The surface this binder covered was a patchwork of loops and short stretches of helix, where aromatic rings and methionines lay among polar and charged side chains. It belonged to a protein acetyllysine N-acetyltransferase from Chloroflexota, possibly just one domain of it. All structures and binding outcomes here were computed, and none was measured in an assay.

Target sequence: MTASHRLALIQRASEMISAARYVVAFTGAGISTPSGIPDFRGEKSGLWQRYDPMQVASRSAFFHSPTLFFDWFRPLFMTSWDSQPNDAHHQLSALEKQGLLKSIITQNIDGLHKKAGSQHVLELHGTALTFSCPKCLTSVSGEEVFSQFSSGNPSPYCANCSGILKPDVVLFEESLPQDIWDQAQNEADKADLMFVIGSSLEVYPANSIPQAAMRHGCKLIFNNLSRTPMDEMADLCIPMDTAEFFPLLMTQLIK

Starting binder, an 82-residue minibinder: MKKNYKIEKVEVSKEEYFDYLEKLNKIYFESKKPFSMKGQLPEGVKSDPKVMKDVQAAVQSGNFIYILQLEDGKFFFIRVEL

Co-folded model of the target and the binder:
Amino acid sequence: MTASHRLALIQRASEMISAARYVVAFTGAGISTPSGIPDFRGEKSGLWQRYDPMQVASRSAFFHSPTLFFDWFRPLFMTSWDSQPNDAHHQLSALEKQGLLKSIITQNIDGLHKKAGSQHVLELHGTALTFSCPKCLTSVSGEEVFSQFSSGNPSPYCANCSGILKPDVVLFEESLPQDIWDQAQNEADKADLMFVIGSSLEVYPANSIPQAAMRHGCKLIFNNLSRTPMDEMADLCIPMDTAEFFPLLMTQLIK
Amino acid sequence: MKKNYKIEKVEVSKEEYFDYLEKLNKIYFESKKPFSMKGQLPEGVKSDPKVMKDVQAAVQSGNFIYILQLEDGKFFFIRVEL
Repeated sequence: MTASHRLALIQRASEMISAARYVVAFTGAGISTPSGIPDFRGEKSGLWQRYDPMQVASRSAFFHSPTLFFDWFRPLFMTSWDSQPNDAHHQLSALEKQGLLKSIITQNIDGLHKKAGSQHVLELHGTALTFSCPKCLTSVSGEEVFSQFSSGNPSPYCANCSGILKPDVVLFEESLPQDIWDQAQNEADKADLMFVIGSSLEVYPANSIPQAAMRHGCKLIFNNLSRTPMDEMADLCIPMDTAEFFPLLMTQLIK
Repeated sequence: MKKNYKIEKVEVSKEEYFDYLEKLNKIYFESKKPFSMKGQLPEGVKSDPKVMKDVQAAVQSGNFIYILQLEDGKFFFIRVEL
């Protein structure tokens, strides 16, 4: 892609944001790969090349085989815990602080939007960074779980009842949290512009959120490195690294 | 998926497309074992409770594929009969 073509795409995105009244971002794994987070939902390049997801990442797997569950989850948690926001996360936070972005709806569980300072973040699939005890219902911080893993415990235990802690992640066989889903639908209904960032929109039910926005006339900007089958939904496609695109977009918005 | 499938592409209105999407979301939240899948359920799901039960069983067993398609500004269902 030529430099002049890249500039034209950035300028078009800037014009669309400046004309919009209610901008929402919808993010997937691609926004976090520059931070070193592997695509955990990707069938070809993700964690699932090593594990059968129905054997390890389901509600049934957590309760019946917690040792197997934590064999895949512990590296995911430790990677997410140590990772830092990249420039795309920071620029979305900056857009929010300027009033140009109203909310972020994310498929990601890495917590990086919140680490970057974004306040209105709807985590459709929950988070890898906090835990709950299924037995006594106590919430447990990621810091306590990090301490247990770092001390050599392969599975984290509840201090109150010694039950095995469950991460606040939506597993296979579990519903998305209804309250977060309803809030995301409400944001999609209000949006007149939505950025779809680092998501191919292939996985139901999360992929219905940008479609719901489109029903009511919302314009869609896709920021993905590669073309996707869903590109025909977009009013503008930006095939750039998200961590490169967003700083350049902010420069245009200041002009 | 090892079954012989009949595949039909049907152009639908924008309203029919989004009505099915909304119905699919309702089925998802009413399911005892919610599903995640590529694509969307075919047209017949919302008209027959027996079909809905069969769809849920097929999704839970991994024997189920549905695709919803936008093409040239038009709305389509690609229905795969189980």

The binder laid its first helix across the target from Arg215 and Gln211 to Tyr204 and Trp181. The following loop ran beside target residues 173 to 175, while a strand reached Met214 and Met233. Each round edited the best design so far, called the template, and was judged against it.

The first round made Phe29Tyr in the binder's first helix, where the phenylalanine nestled against the target's Leu176, Gln178 and Trp181. Predicted affinity fell sharply. The variant could not be placed reliably on the target, so its contacts were unknown, but the added hydroxyl may have been a poor fit for a largely greasy site.

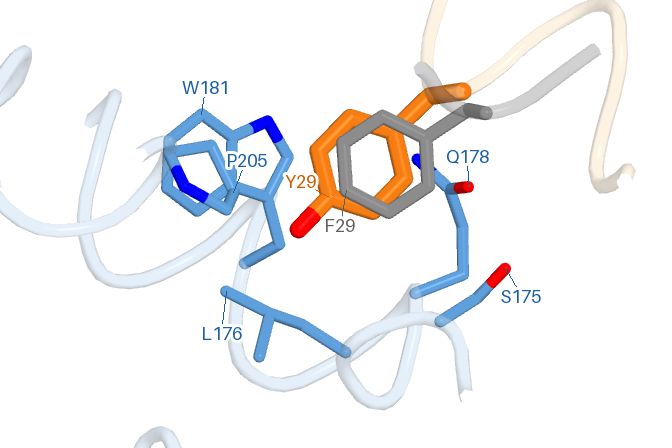
Phe29Tyr near Leu176, Gln178 and Trp181, with the old side chain gray, the new one orange and target residues blue. Here and below, any dashes link polar atoms that lie close in one sampled model; the description keeps to bonds found in a majority of the models.

Round two combined Leu24Lys/Tyr28Phe in the same helix. Leu24 lay against the target's Tyr204 and hydrogen-bonded to it through its own backbone. Tyr28 touched Ser175, Tyr204 and Pro205 and hydrogen-bonded to the target backbone at Glu174 and Leu176. The pair was predicted to be very damaging, and no dependable binding mode emerged. Losing the hydroxyl or putting a charge in place of leucine could each have been responsible.

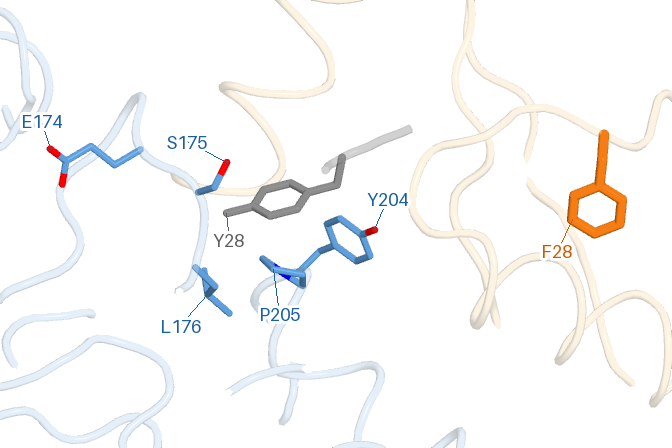
Tyr28Phe, overlaid on the template's pose, with target residues 174 to 176, Tyr204 and Pro205.

Next came Tyr17Phe, at a helix position that hydrogen-bonded to the target's Gln211. Predicted affinity decreased, and the binder's placement became uncertain. Phenylalanine keeps the ring but lacks the hydroxyl, which suggested that the hydrogen bond mattered.

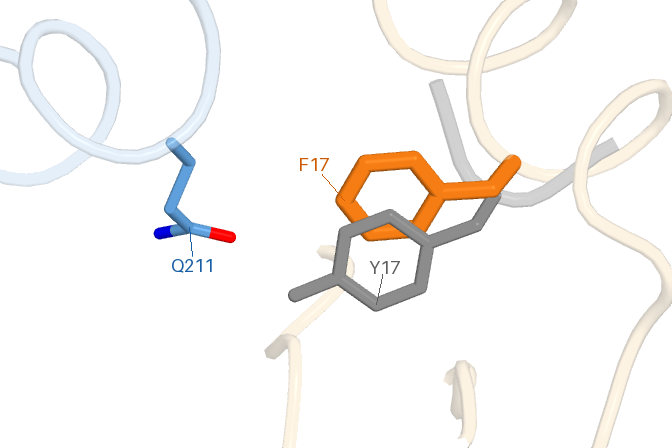
Tyr17Phe, overlaid on the template's pose, beside the target's Gln211.

Round four tried Pro34Phe in the loop, where proline rested on the target's Glu173, Glu174 and Ser175. This was predicted to be damaging, and the model gave no trustworthy complex. Proline restrains the backbone, so a bulky aromatic may have loosened the loop or crowded this polar stretch.

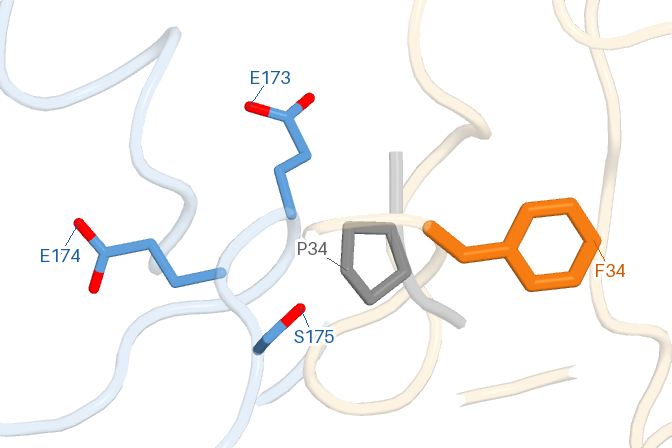
Pro34Phe alongside the target's Glu173, Glu174 and Ser175.

In round five, Leu24Asn alone replaced the leucine lying on the target's Tyr204. Predicted affinity dropped steeply, with no well-defined pose to inspect. Asparagine can still make a backbone hydrogen bond, so the likelier costs were its polarity and its weaker preference for helices.

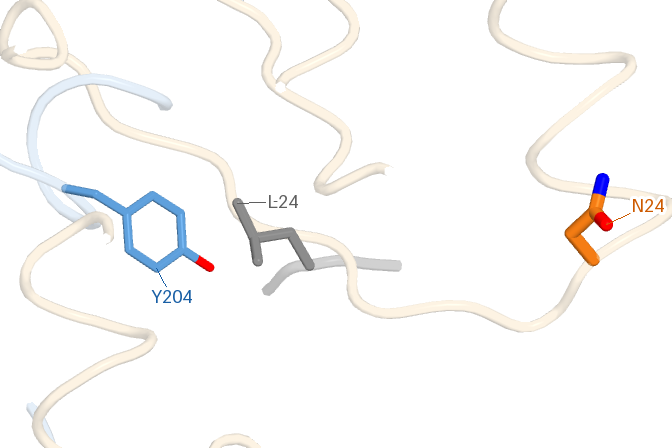
Leu24Asn, overlaid on the template's pose, next to the target's Tyr204.

Round six paired Glu22Asp/Leu70Ile. The helix glutamate formed a salt bridge with the target's Arg215, and the leucine, on the third strand, touched Met214 and Met233. Predicted affinity rose, and this became the template. Asp22 kept the bridge, Ile70 touched only Met214, and the binder's Glu71 met the target's Glu232, while several contacts vanished, including the bridge from binder Asp19 to Arg215. Isoleucine suits strands, but the contacts did not explain the gain, and neither edit could be credited alone.

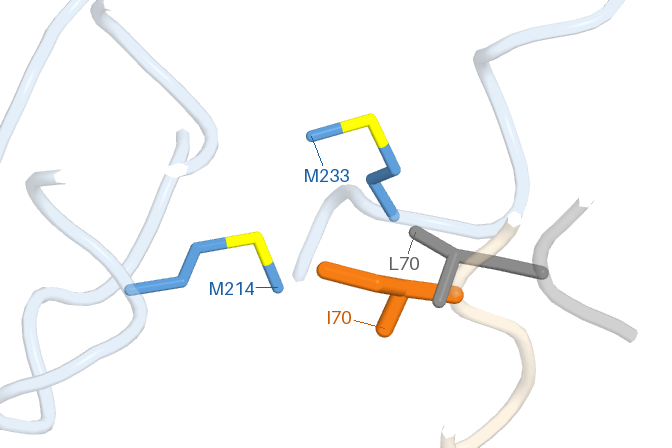
Leu70Ile with the target's Met214 and Met233.

Round seven introduced Asp54Gly at a binder loop position with no consistent target contact. A large increase in predicted affinity made this the new template. The glycine only grazed the target's Pro229, but the binder shifted. Its Tyr17 now leaned on Gln211, Phe18 reached Met214, and Asp19 regained Arg215, while Lys14 left Arg215 and Leu24 stopped packing against Tyr204. Removing a charge or freeing the backbone may have let the binder settle differently.

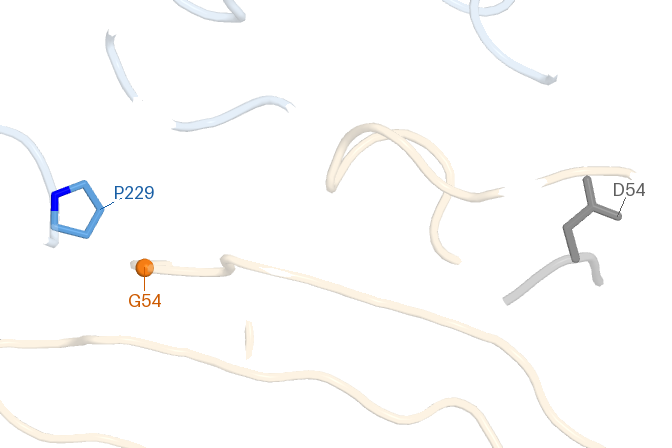
Asp54Gly near the target's Pro229, with the old binder overlaid on the new pose.

Round eight tested Met37Tyr in the loop, where methionine lay against the target's Phe172 and Val203. The edit was predicted to be tolerated, without a gain, and the template stayed. Tyrosine kept only the Phe172 contact, so the site apparently accepted either large side chain.

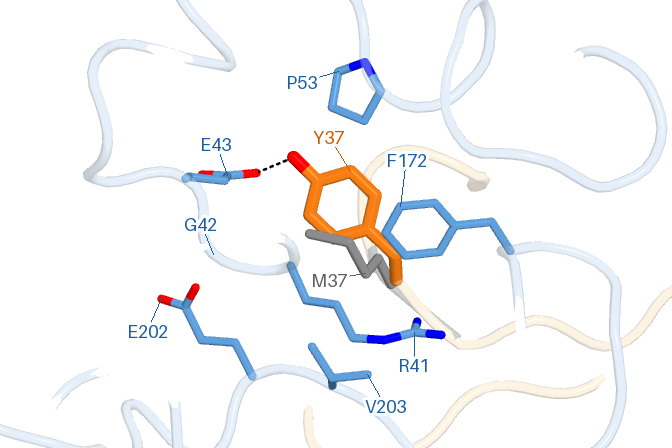
Met37Tyr among target residues including Arg41, Phe172 and Val203.

In round nine, Phe18Tyr altered a helix residue touching the target's Gln211, Met214 and Arg215. Predicted affinity held steady, and the edit was set aside. The tyrosine retained Gln211 and Arg215 but lost Met214; there was presumably room for a hydroxyl, though no benefit from one.

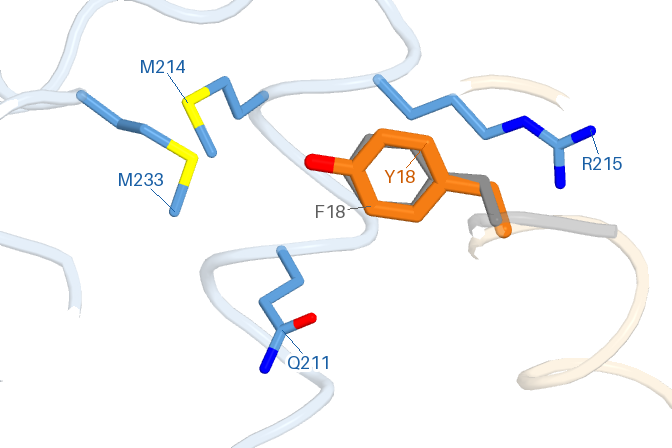
Phe18Tyr beside the target's Gln211, Met214 and Arg215.

Round ten brought Leu24Pro/Lys38Glu. Leu24 still made its backbone hydrogen bond to the target's Tyr204, whereas the loop lysine had no regular partner. Predicted affinity plunged, leaving no credible binding geometry. Proline disrupts helices and was the natural suspect, although the charge reversal could also have contributed.

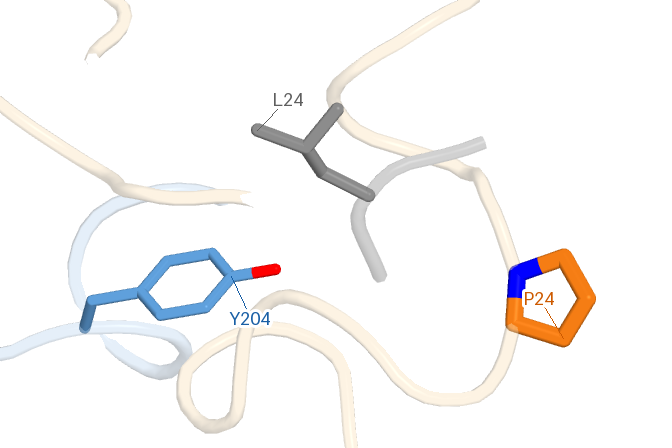
Leu24Pro, overlaid on the template's pose, near the target's Tyr204.

Round eleven made Gly39Lys, where the loop just brushed the target's Met54. It was predicted to be strongly damaging. The lysine did pack against Met54, and binder Asp72 gained a backbone hydrogen bond to Glu232, but packing was lost between Tyr17 and Gln211, Asn25 and Tyr204, and Pro34 and Glu174. The loop probably needed glycine's small size or flexibility.

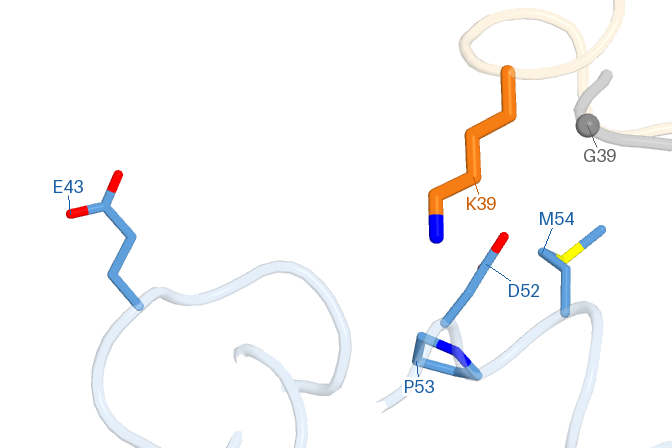
Gly39Lys near the target's Glu43, Asp52, Pro53 and Met54.

Lys33Asn, in round twelve, replaced a loop residue that lay against the target's Glu173 and formed a salt bridge with it. Predicted affinity was essentially unchanged, so the template was kept. Asparagine hardly reached Glu173, while binder Gln40 picked up Phe172. The bridge seemed dispensable, as charge pairs exposed to water often are.

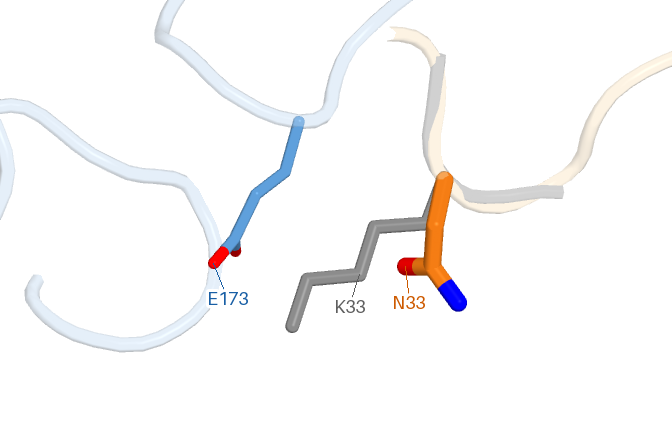
Lys33Asn next to the target's Glu173.

Round thirteen placed Gln56Met on the second strand, where glutamine hydrogen-bonded to the target's Gln211 and, through its backbone, to Asn207. The edit was predicted to be advantageous and joined the template. Methionine preserved the backbone bond and packed against Gln211, Pro229 and Met230. A flexible, nonpolar chain likely gained more from that surface than glutamine had from its side-chain hydrogen bond.

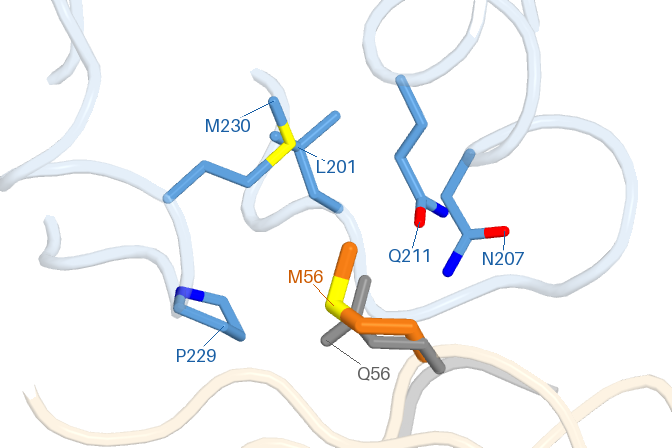
Gln56Met among the target's Leu201, Asn207, Gln211, Pro229 and Met230.

Round fourteen combined Phe18Leu/Leu24Ile, changing the helix residue on the target's Gln211, Met214 and Arg215 and the one bonded to Tyr204. The pair was predicted to be tolerated, and was not adopted. Leu18 kept those partners and added a backbone hydrogen bond to Arg215. Ile24 kept its bond and packed against Tyr204, while binder Ile70 lost a contact it had by then made with Met233. Staying hydrophobic was perhaps enough at both positions.

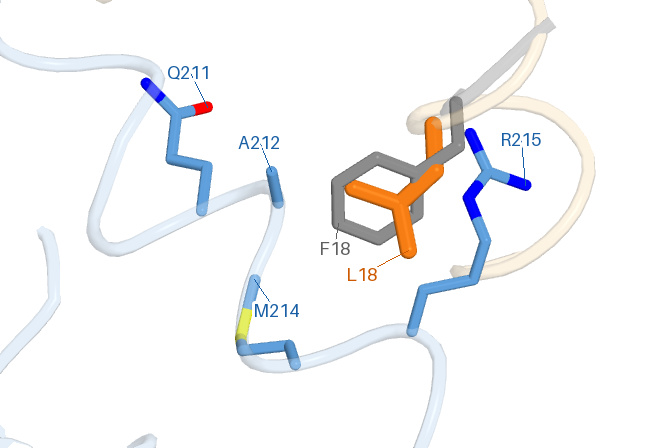
Phe18Leu with the target's Gln211, Ala212, Met214 and Arg215.

Round fifteen tried Ser31His, at a loop serine that only skimmed the target's Ser175. Predicted affinity scarcely moved, and the template stood. Histidine found no lasting partner, and binder Met37 lost a contact with the target's Met54. Position 31 probably lay too far out to matter much.

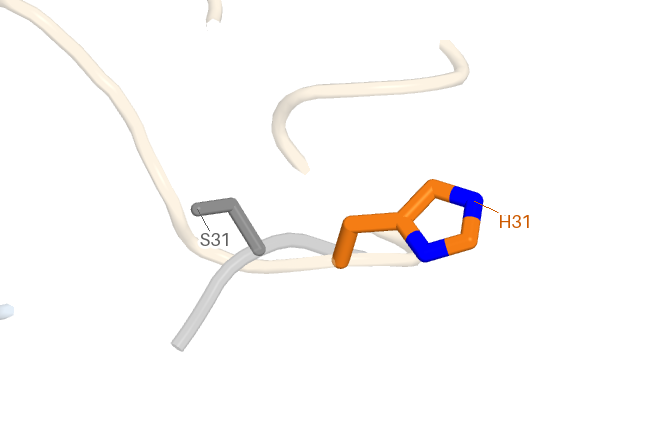
Ser31His, with no target residue close enough to be drawn.

The best design overall came from round thirteen and carried Glu22Asp/Asp54Gly/Gln56Met/Leu70Ile. Its interface was modelled with confidence, and its predicted affinity was far above that of the starting binder.

Final sequence: MKKNYKIEKVEVSKEEYFDYLDKLNKIYFESKKPFSMKGQLPEGVKSDPKVMKGVMAAVQSGNFIYILQIEDGKFFFIRVEL

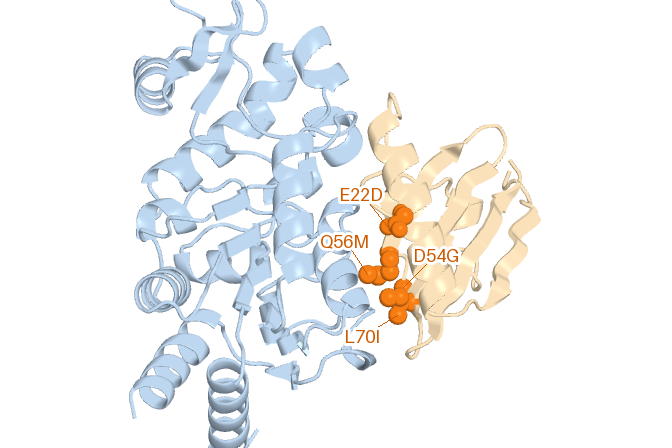
The final complex, with the target pale blue, the binder pale orange and side chains that differ from the start as orange spheres.

For this target, the predictions favored an interface carried by the binder's first helix: Tyr17 hydrogen-bonding to Gln211, a hydrophobic residue at 24 beside Tyr204, and Phe29 against Leu176 and Trp181. Tyr28 bonded to the target backbone and acids at 19 and 22 paired with Arg215, though their individual worth was not isolated. Beyond the helix, they favored Pro34, glycines at 39 and 54, and a nonpolar side chain at 56 reaching the target's Pro229 and Met230. Binder positions 18, 31, 33 and 37 were more forgiving. The changes to avoid, by these predictions, were adding a hydroxyl at 29, removing one at 17, putting a polar or helix-breaking residue at 24, and introducing bulk at 34 or 39.